Mutating a nanobody against a thioredoxin-like protein

The starting design is a nanobody (VHH) that sets its three CDR loops against a strand of its target and the helices and loops nearby. The target is a thioredoxin-like fold domain-containing protein from Methanosarcinales. All structures and binding effects described here are computed by a prediction model, not measured in a laboratory.

Target sequence: MDVIVKVFGSDPPCAKCKVAHDIAKKVSERIGEGVVVEKHGALSEEGDKYGIMMTPTVVVNDEIVVVGKAPSEKKLEELIRSKM

Starting nanobody: QVQLQESGGGLVQPGGSLRLSCAASGFTLRFYTLYWVRQAPEKGLEWVSTILSIDDATYYKDSVKGRFTVSRDNAKNTLYLQMNSLKPEDAAQYYCARGRGGFGDNLEFDYRGQGTQVTVSS

Backbone model:
Amino acid sequence: MDVIVKVFGSDPPCAKCKVAHDIAKKVSERIGEGVVVEKHGALSEEGDKYGIMMTPTVVVNDEIVVVGKAPSEKKLEELIRSKM
Amino acid sequence: QVQLQESGGGLVQPGGSLRLSCAASGFTLRFYTLYWVRQAPEKGLEWVSTILSIDDATYYKDSVKGRFTVSRDNAKNTLYLQMNSLKPEDAAQYYCARGRGGFGDNLEFDYRGQGTQVTVSS
Repeated sequence: MDVIVKVFGSDPPCAKCKVAHDIAKKVSERIGEGVVVEKHGALSEEGDKYGIMMTPTVVVNDEIVVVGKAPSEKKLEELIRSKM
Repeated sequence: QVQLQESGGGLVQPGGSLRLSCAASGFTLRFYTLYWVRQAPEKGLEWVSTILSIDDATYYKDSVKGRFTVSRDNAKNTLYLQMNSLKPEDAAQYYCARGRGGFGDNLEFDYRGQGTQVTVSS
């Protein structure tokens, strides 16, 4: 079962939003199979599901893990691998 | 088997303090966003506090901000809620929870303990 990483950002993306998405993609590529990265707008229907209040916000398997900043690459990878 | 077990509740006078504990087993606490929620008699579940997984950022319901502190000890796999300056309105069954979805009013929980009772009376 894949680990789903959702990155919520503004439209157009803010600087931190771009960094957060790039980190999620980099981690996903390093891990390979079993990770899916999705990009979403904070004001979208998907964003409403989590009550997104700041951008970027990162959600992993439906849990908010970071609010208002890009995640540490090392910590995000560790977190994703703990769920595989 | 994933389990959460709350303890530390009791009877206190207004203005008193309690420290709640939530012992986790079957999963590594630091990799999950965790919640404290409470339920008073004849009321629905009410969000109290959240601690995020990656950066340990904490969030509180406005009415408890400044009085309650959520924390965790990853070595003991235990979540805490320090409650100071307790008021009668804080009386409730308190639960720690691991959930899906957001925080605030949009909570969905995968796991919740049996709860621990906090009673505030003169």

Residues are numbered sequentially along each chain, not by an antibody scheme. In CDR1, the binder's T33 hydrogen-bonds to the backbone of target I64 and Y32 lies against target E63, while R30 and F31 meet the target helix carrying E78 and L79. In CDR2, L52 and I54 cover the target's hydrophobic strand from I64 to V67, and D55 pairs with target K69. In CDR3, R100 and G101 engage target D62, F103 rests on target M53 and V67, and N106 bonds to the backbone of target D48.

Each trial makes a mutation in the parent, meaning the best design so far, and is compared with it. The parent changes only when a mutation improves on it.

1. What does G104R do at a CDR3 glycine that has no steady contact with the target? Predicted affinity is about the same, and the parent stays. The arginine finds no lasting partner either, which suggests that the position has room for a long side chain but offers it little to bind.

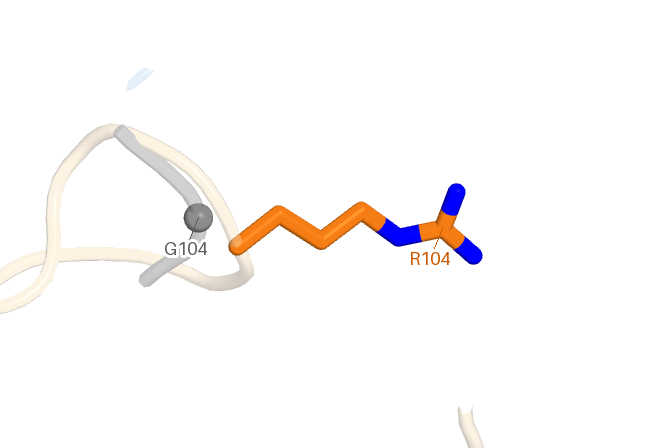
G104R, with the old side chain in gray and the new in orange; target residues are blue in close-ups, though none is near enough to appear here. Only one of the repeated predictions is pictured each time, with dashes for its possible hydrogen bonds; the text goes by what most predictions agree on, which may be fewer bonds.

2. Binder G99, in CDR3, only grazes target E63, so how does G99Y fare? It is predicted to weaken binding greatly. The model can no longer place the nanobody with confidence. A tyrosine may be too bulky so near the target strand, or the loop may need a backbone shape that glycine adopts easily.

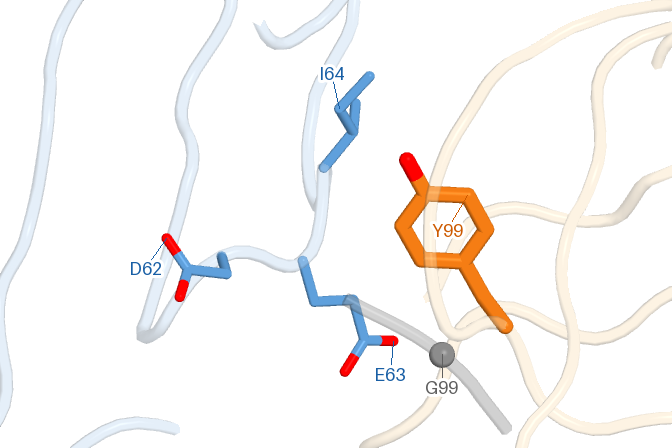
G99Y beside target D62, E63 and I64.

3. What follows from T33R, where the CDR1 threonine hydrogen-bonds to the backbone of target I64? The variant is far less likely to bind, by the model. No reliable binding arrangement emerges. A residue that reaches the target's backbone sits close to it, probably too close to accommodate a long, charged arginine.

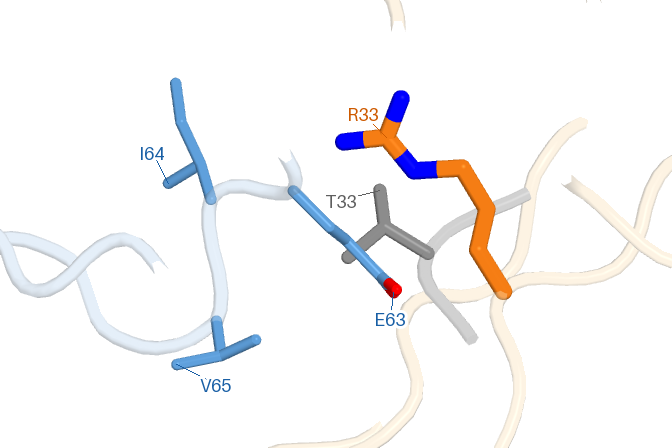
T33R with target E63, I64 and V65.

4. Binder F31 lies against target E78, L79 and S82, and its backbone bonds to K83; what is the effect of F31D? Predicted affinity is lower. The backbone bond survives, but the packing goes, as does the salt bridge from binder R30 to target E78. A new backbone bond between binder F103 and target Y50 does not make up for this. Aspartate likely covers L79 poorly and brings unwelcome negative charge near E78.

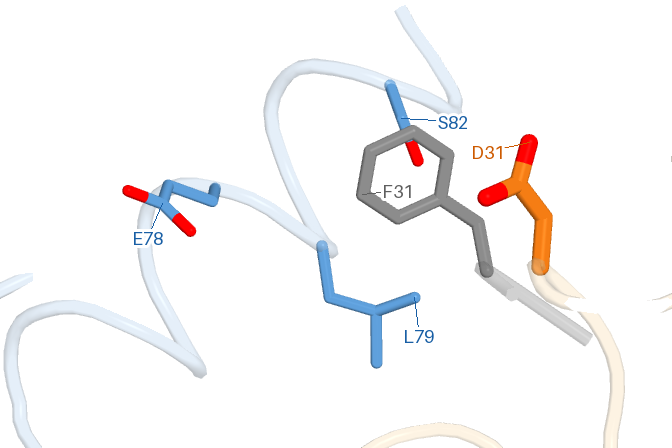
F31D next to target E78, L79 and S82.

5. How does D55K affect a CDR2 position whose aspartate rests against target K69 and forms a salt bridge with it? The mutation is predicted to diminish binding sharply, and the model finds no convincing placement for the nanobody. The likely cause is the charge reversal, which replaces an attraction with repulsion between lysines.

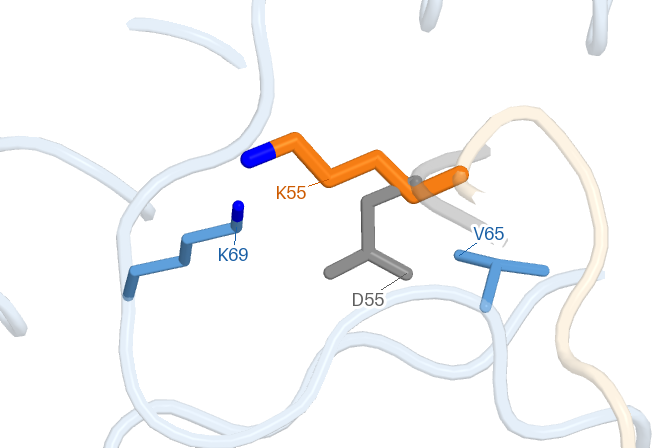
The D55K variant laid onto the parent's pose, with target V65 and K69.

6. Binder R100, in CDR3, touches target D62 and forms a salt bridge with it, so what comes of R100K? The variant is level with the parent by the score and is not adopted. Lysine still touches D62, though without the salt bridge, and binder T33 gains contact with target E63. The particular pairing made by arginine appears dispensable when another long, positive side chain stands in.

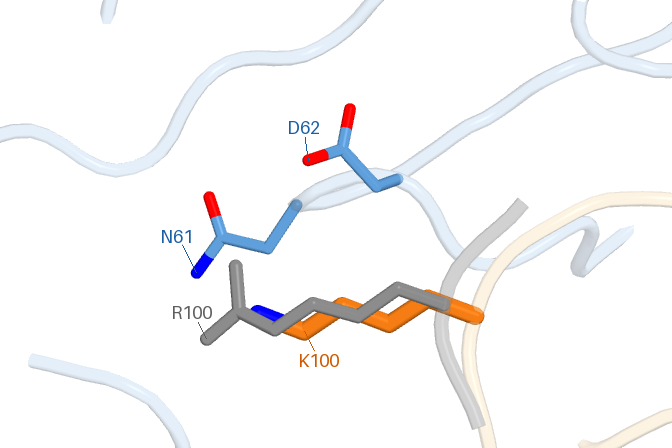
R100K near target N61 and D62.

7. And what of R100S, which replaces the same partner of target D62 with serine? This mutation is predicted to weaken binding. Like lysine, serine touches D62 without a salt bridge, so the contacts alone do not explain the difference. Positive charge near the aspartate, or simply a longer side chain, may be what counts.

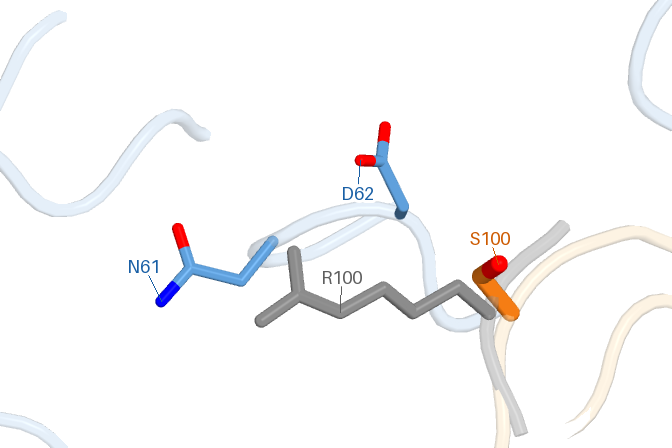
R100S near target N61 and D62.

8. What happens with Y32H, where the CDR1 tyrosine leans on target E63? Predicted affinity is higher, and the variant becomes the parent. Histidine keeps the packing and adds a hydrogen bond to E63. Its smaller ring seems to place a nitrogen donor where the carboxylate can use it, which the more distant hydroxyl of tyrosine does not manage.

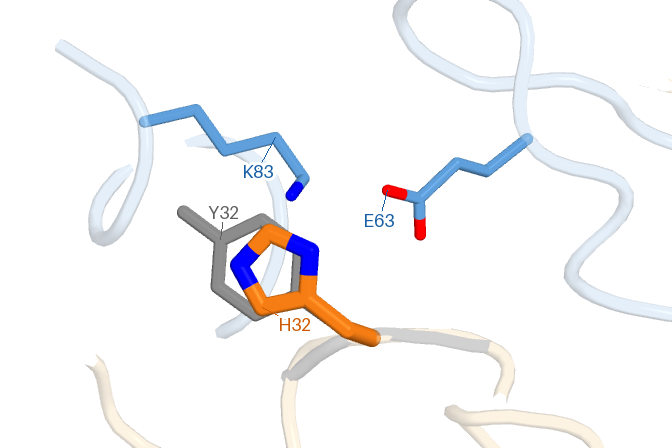
Y32H with target E63 and K83.

9. How does F31H fare in place of the binder phenylalanine that covers target E78, L79 and S82? It is inferior by the score. Histidine touches S82, hydrogen-bonds to it and keeps the backbone bond to K83, but it loses E78 and L79. Taken with F31D, this suggests that broad nonpolar coverage of the helix is worth more here than an added polar bond.

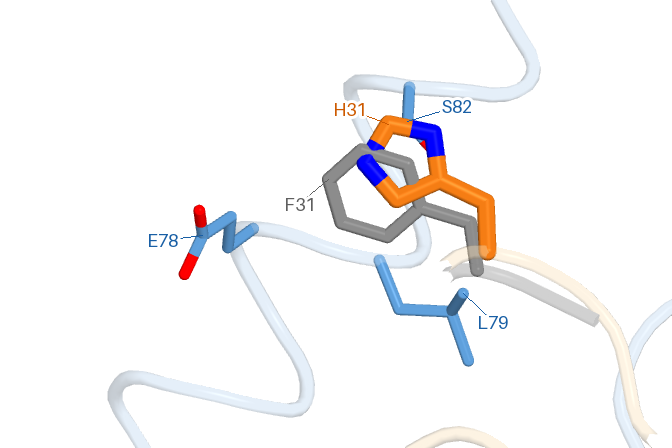
F31H beside target E78, L79 and S82.

10. Binder I54 nestles between V65 and V66 of the target strand and K75, L76 and L79 of the helix; what does I54W do? Predicted affinity is far lower. Tryptophan touches only target K75 and E78. Binder R30 loses its salt bridge to E78 and D55 its packing against target K69, although binder Y59 now meets target M53. The indole is probably too large for the groove and unsettles its neighbours.

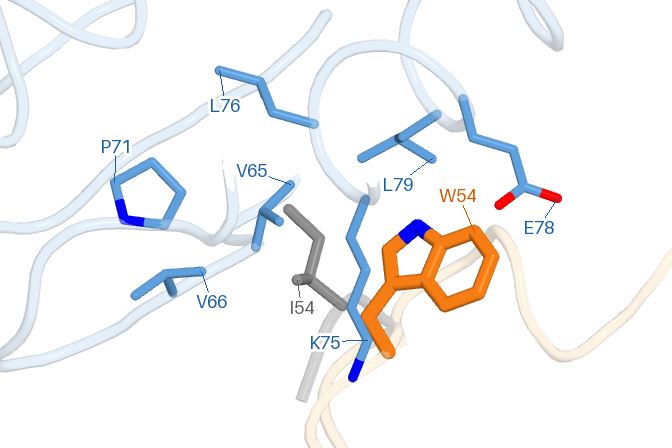
I54W among target V65, V66, P71, K75, L76, E78 and L79.

11. What does I54L do in that same groove between the target's strand and helix? It is predicted to boost binding and joins Y32H in the parent. Leucine keeps the isoleucine's contacts and adds a backbone-to-backbone hydrogen bond with target V65. The two residues are equal in size, but leucine branches farther from the main chain, which may let the backbones approach each other.

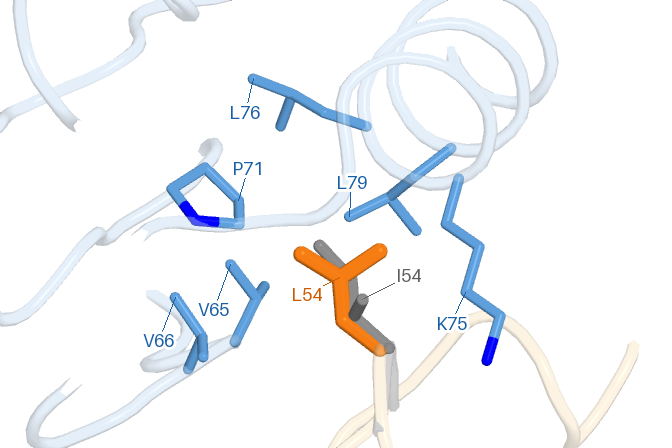
I54L among target V65, V66, P71, K75, L76 and L79.

12. Binder T33 now bonds to target E63 through its own backbone, besides bonding to the backbone of I64, so what is the result of T33N? By the model, the variant is much less likely to bind. Asparagine keeps the bond to I64 but not the one to E63. Binder H32 also loses its hold on E63, and L52 its contact with I64. Threonine's compact shape apparently helps the surrounding residues settle onto the strand.

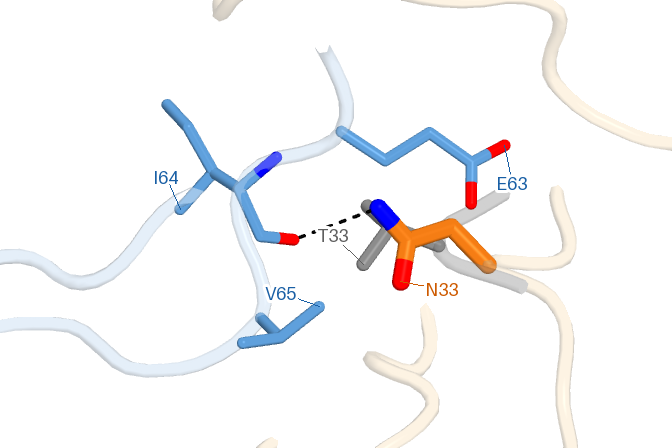
T33N with target E63, I64 and V65.

13. What if H32Y restores tyrosine where the binder's histidine both touches and hydrogen-bonds to target E63? Predicted affinity is lower, so histidine stays. Tyrosine retains the contact without the hydrogen bond. This mirrors trial 8 and supports the inference that the bond is useful with either isoleucine or leucine at binder position 54.

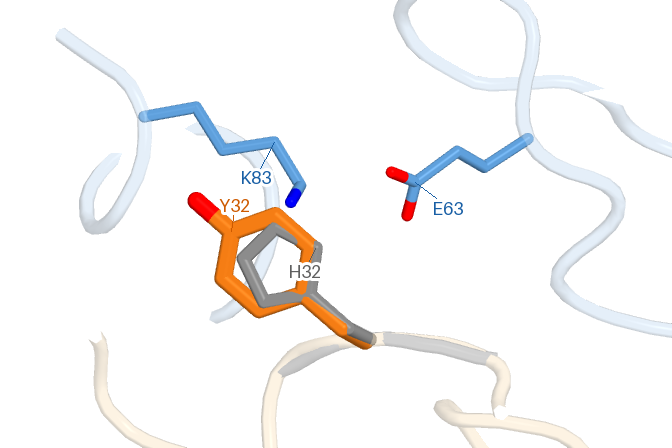
H32Y with target E63 and K83.

14. In the current parent, G101 of CDR3 just brushes target I64; how does G101L turn out? It is predicted to diminish binding. Leucine makes only glancing contact with target Y50, while binder F103 gains contact with I64. These changes do not account for the decline, though the loop may depend on glycine's flexibility.

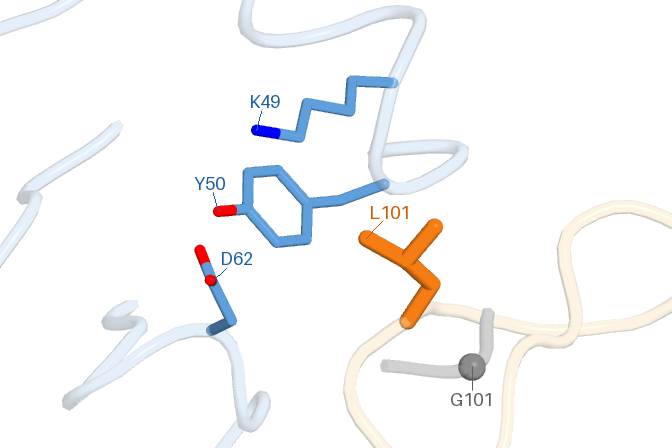
G101L near target K49, Y50 and D62.

15. What comes of D105R, at a CDR3 aspartate with no lasting target contact? The mutation is predicted to strengthen binding and is carried forward with Y32H and I54L. Arginine only skims target G51 and M53. Binder N106 regains its bond to the backbone of target D48, absent in the parent, while R100 stops resting against target D62. The benefit may be indirect, from a shift in the loop or a better charge match with acidic target residues such as D48.

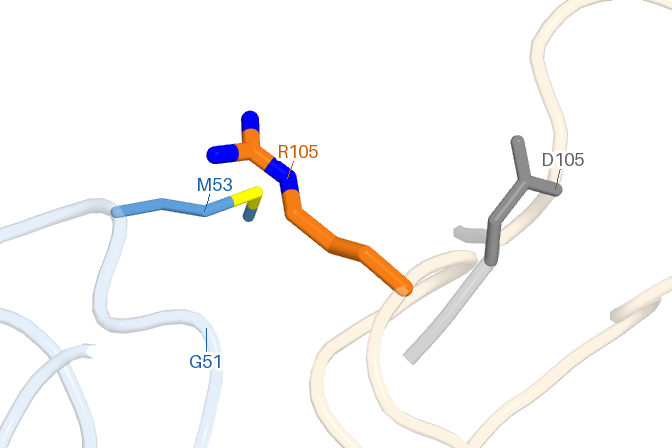
D105R beside target G51 and M53.

16. How does T33H fare at the binder threonine that bonds to target E63 and I64? It is far inferior by the score, and the nanobody's position on the target becomes uncertain. Arginine, asparagine and histidine differ in chemistry, yet all are larger than threonine, so limited space is a plausible common explanation.

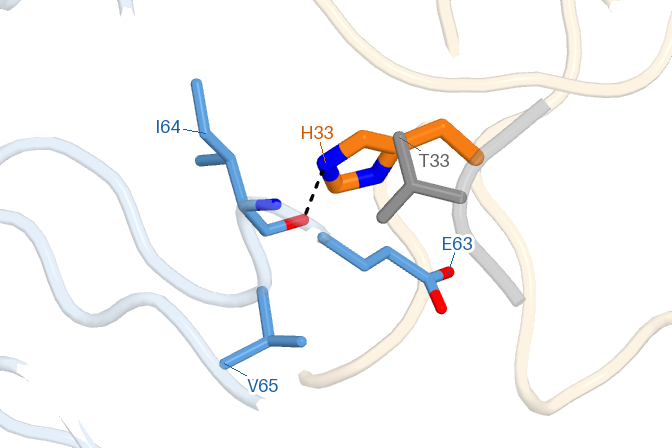
T33H with target E63, I64 and V65.

17. What does H32N do in place of the binder ring that lies against target E63 and hydrogen-bonds to it? Predicted affinity is much lower. Asparagine bonds to target K83 instead. Binder T33 picks up contacts with E63, but R98 loses a salt bridge it makes to that residue in the parent. Binder L54 also leaves target P71, and R100 shifts from target Y50 to D62. Position 32 seems to need a ring to stay against E63, with histidine adding a well-placed donor.

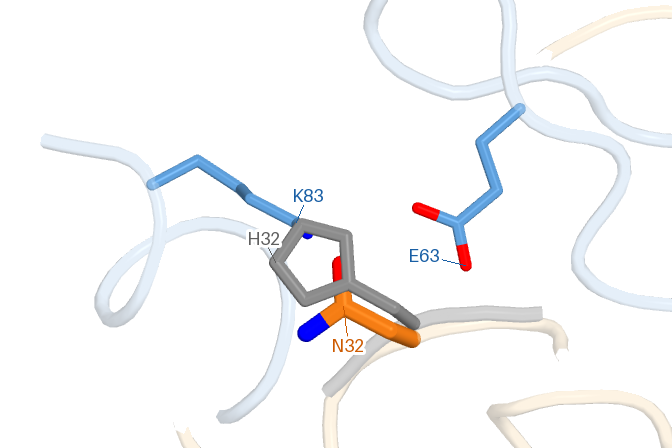
H32N with target E63 and K83.

18. Binder R30 forms a salt bridge with E78 on the target helix, so what follows from R30D? The mutation is predicted to weaken binding severely. Aspartate makes no steady target contact, and elsewhere binder D110 ends up near the similarly charged target E63. Both the lost attraction and the new repulsion probably contribute.

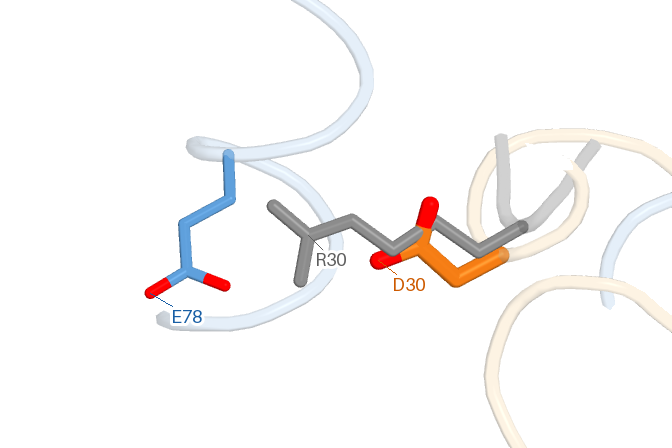
R30D and target E78.

19. What is the effect of S53Y, at a CDR2 serine in only light contact with target I64, V65 and L79? The model makes this variant far less likely to bind. Tyrosine does settle against V65 and L79, the backbone of binder L54 bonds to target K75, and R100 returns to target D62. However, target E63 loses its bond to the T33 backbone and its salt bridge with binder R98. The ring likely gains its contacts by displacing more valuable ones.

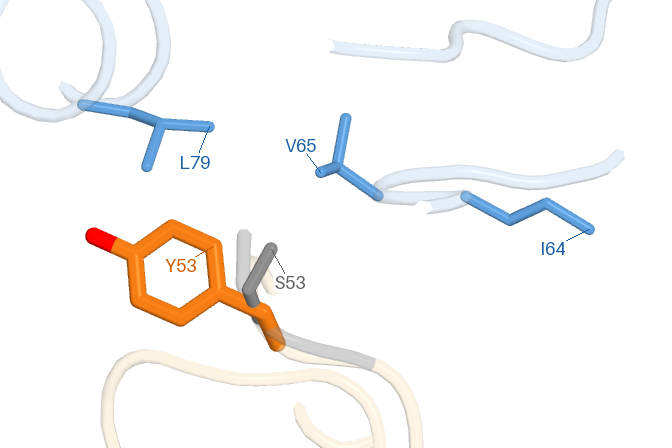
S53Y beside target I64, V65 and L79.

The best design overall is Y32H/I54L/D105R. Its predicted affinity is far higher than that of the starting nanobody, and its interface is modelled with confidence.

Final nanobody: QVQLQESGGGLVQPGGSLRLSCAASGFTLRFHTLYWVRQAPEKGLEWVSTILSLDDATYYKDSVKGRFTVSRDNAKNTLYLQMNSLKPEDAAQYYCARGRGGFGRNLEFDYRGQGTQVTVSS

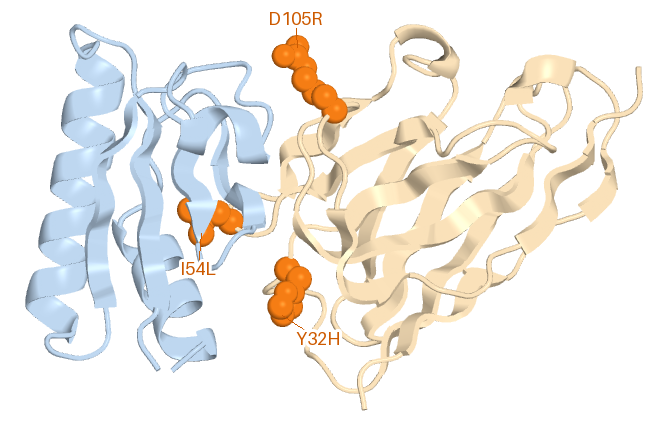
The whole final complex, with the target in pale blue, the binder in pale orange and the side chains of Y32H/I54L/D105R as orange spheres.

The predictions favor a binder that fits closely along the target strand from E63 to V67. Target E63 is the polar centre of the interface, held by binder H32, the backbone of T33 and a salt bridge from R98. Histidine is the best residue tried at position 32, and the compact threonine the best at 33. The hydrophobic part of the strand is covered by binder L52 and F103, neither of which is varied here, and by position 54, where leucine suits the groove between strand and helix. On the helix itself, the nonpolar ring of binder F31 is preferred to the polar replacements.

Around this core, the predictions favor complementary charges: binder R30 opposite target E78, and binder D55 opposite target K69. In CDR3, arginine or lysine does better than serine at 100, and arginine better than aspartate at 105, while arginine at 104 makes little difference. The changes to avoid, by the model, are reversing the charge at binder 30 or 55, removing the ring at 32, and adding bulk at 33, 53, 54, 99 or 101.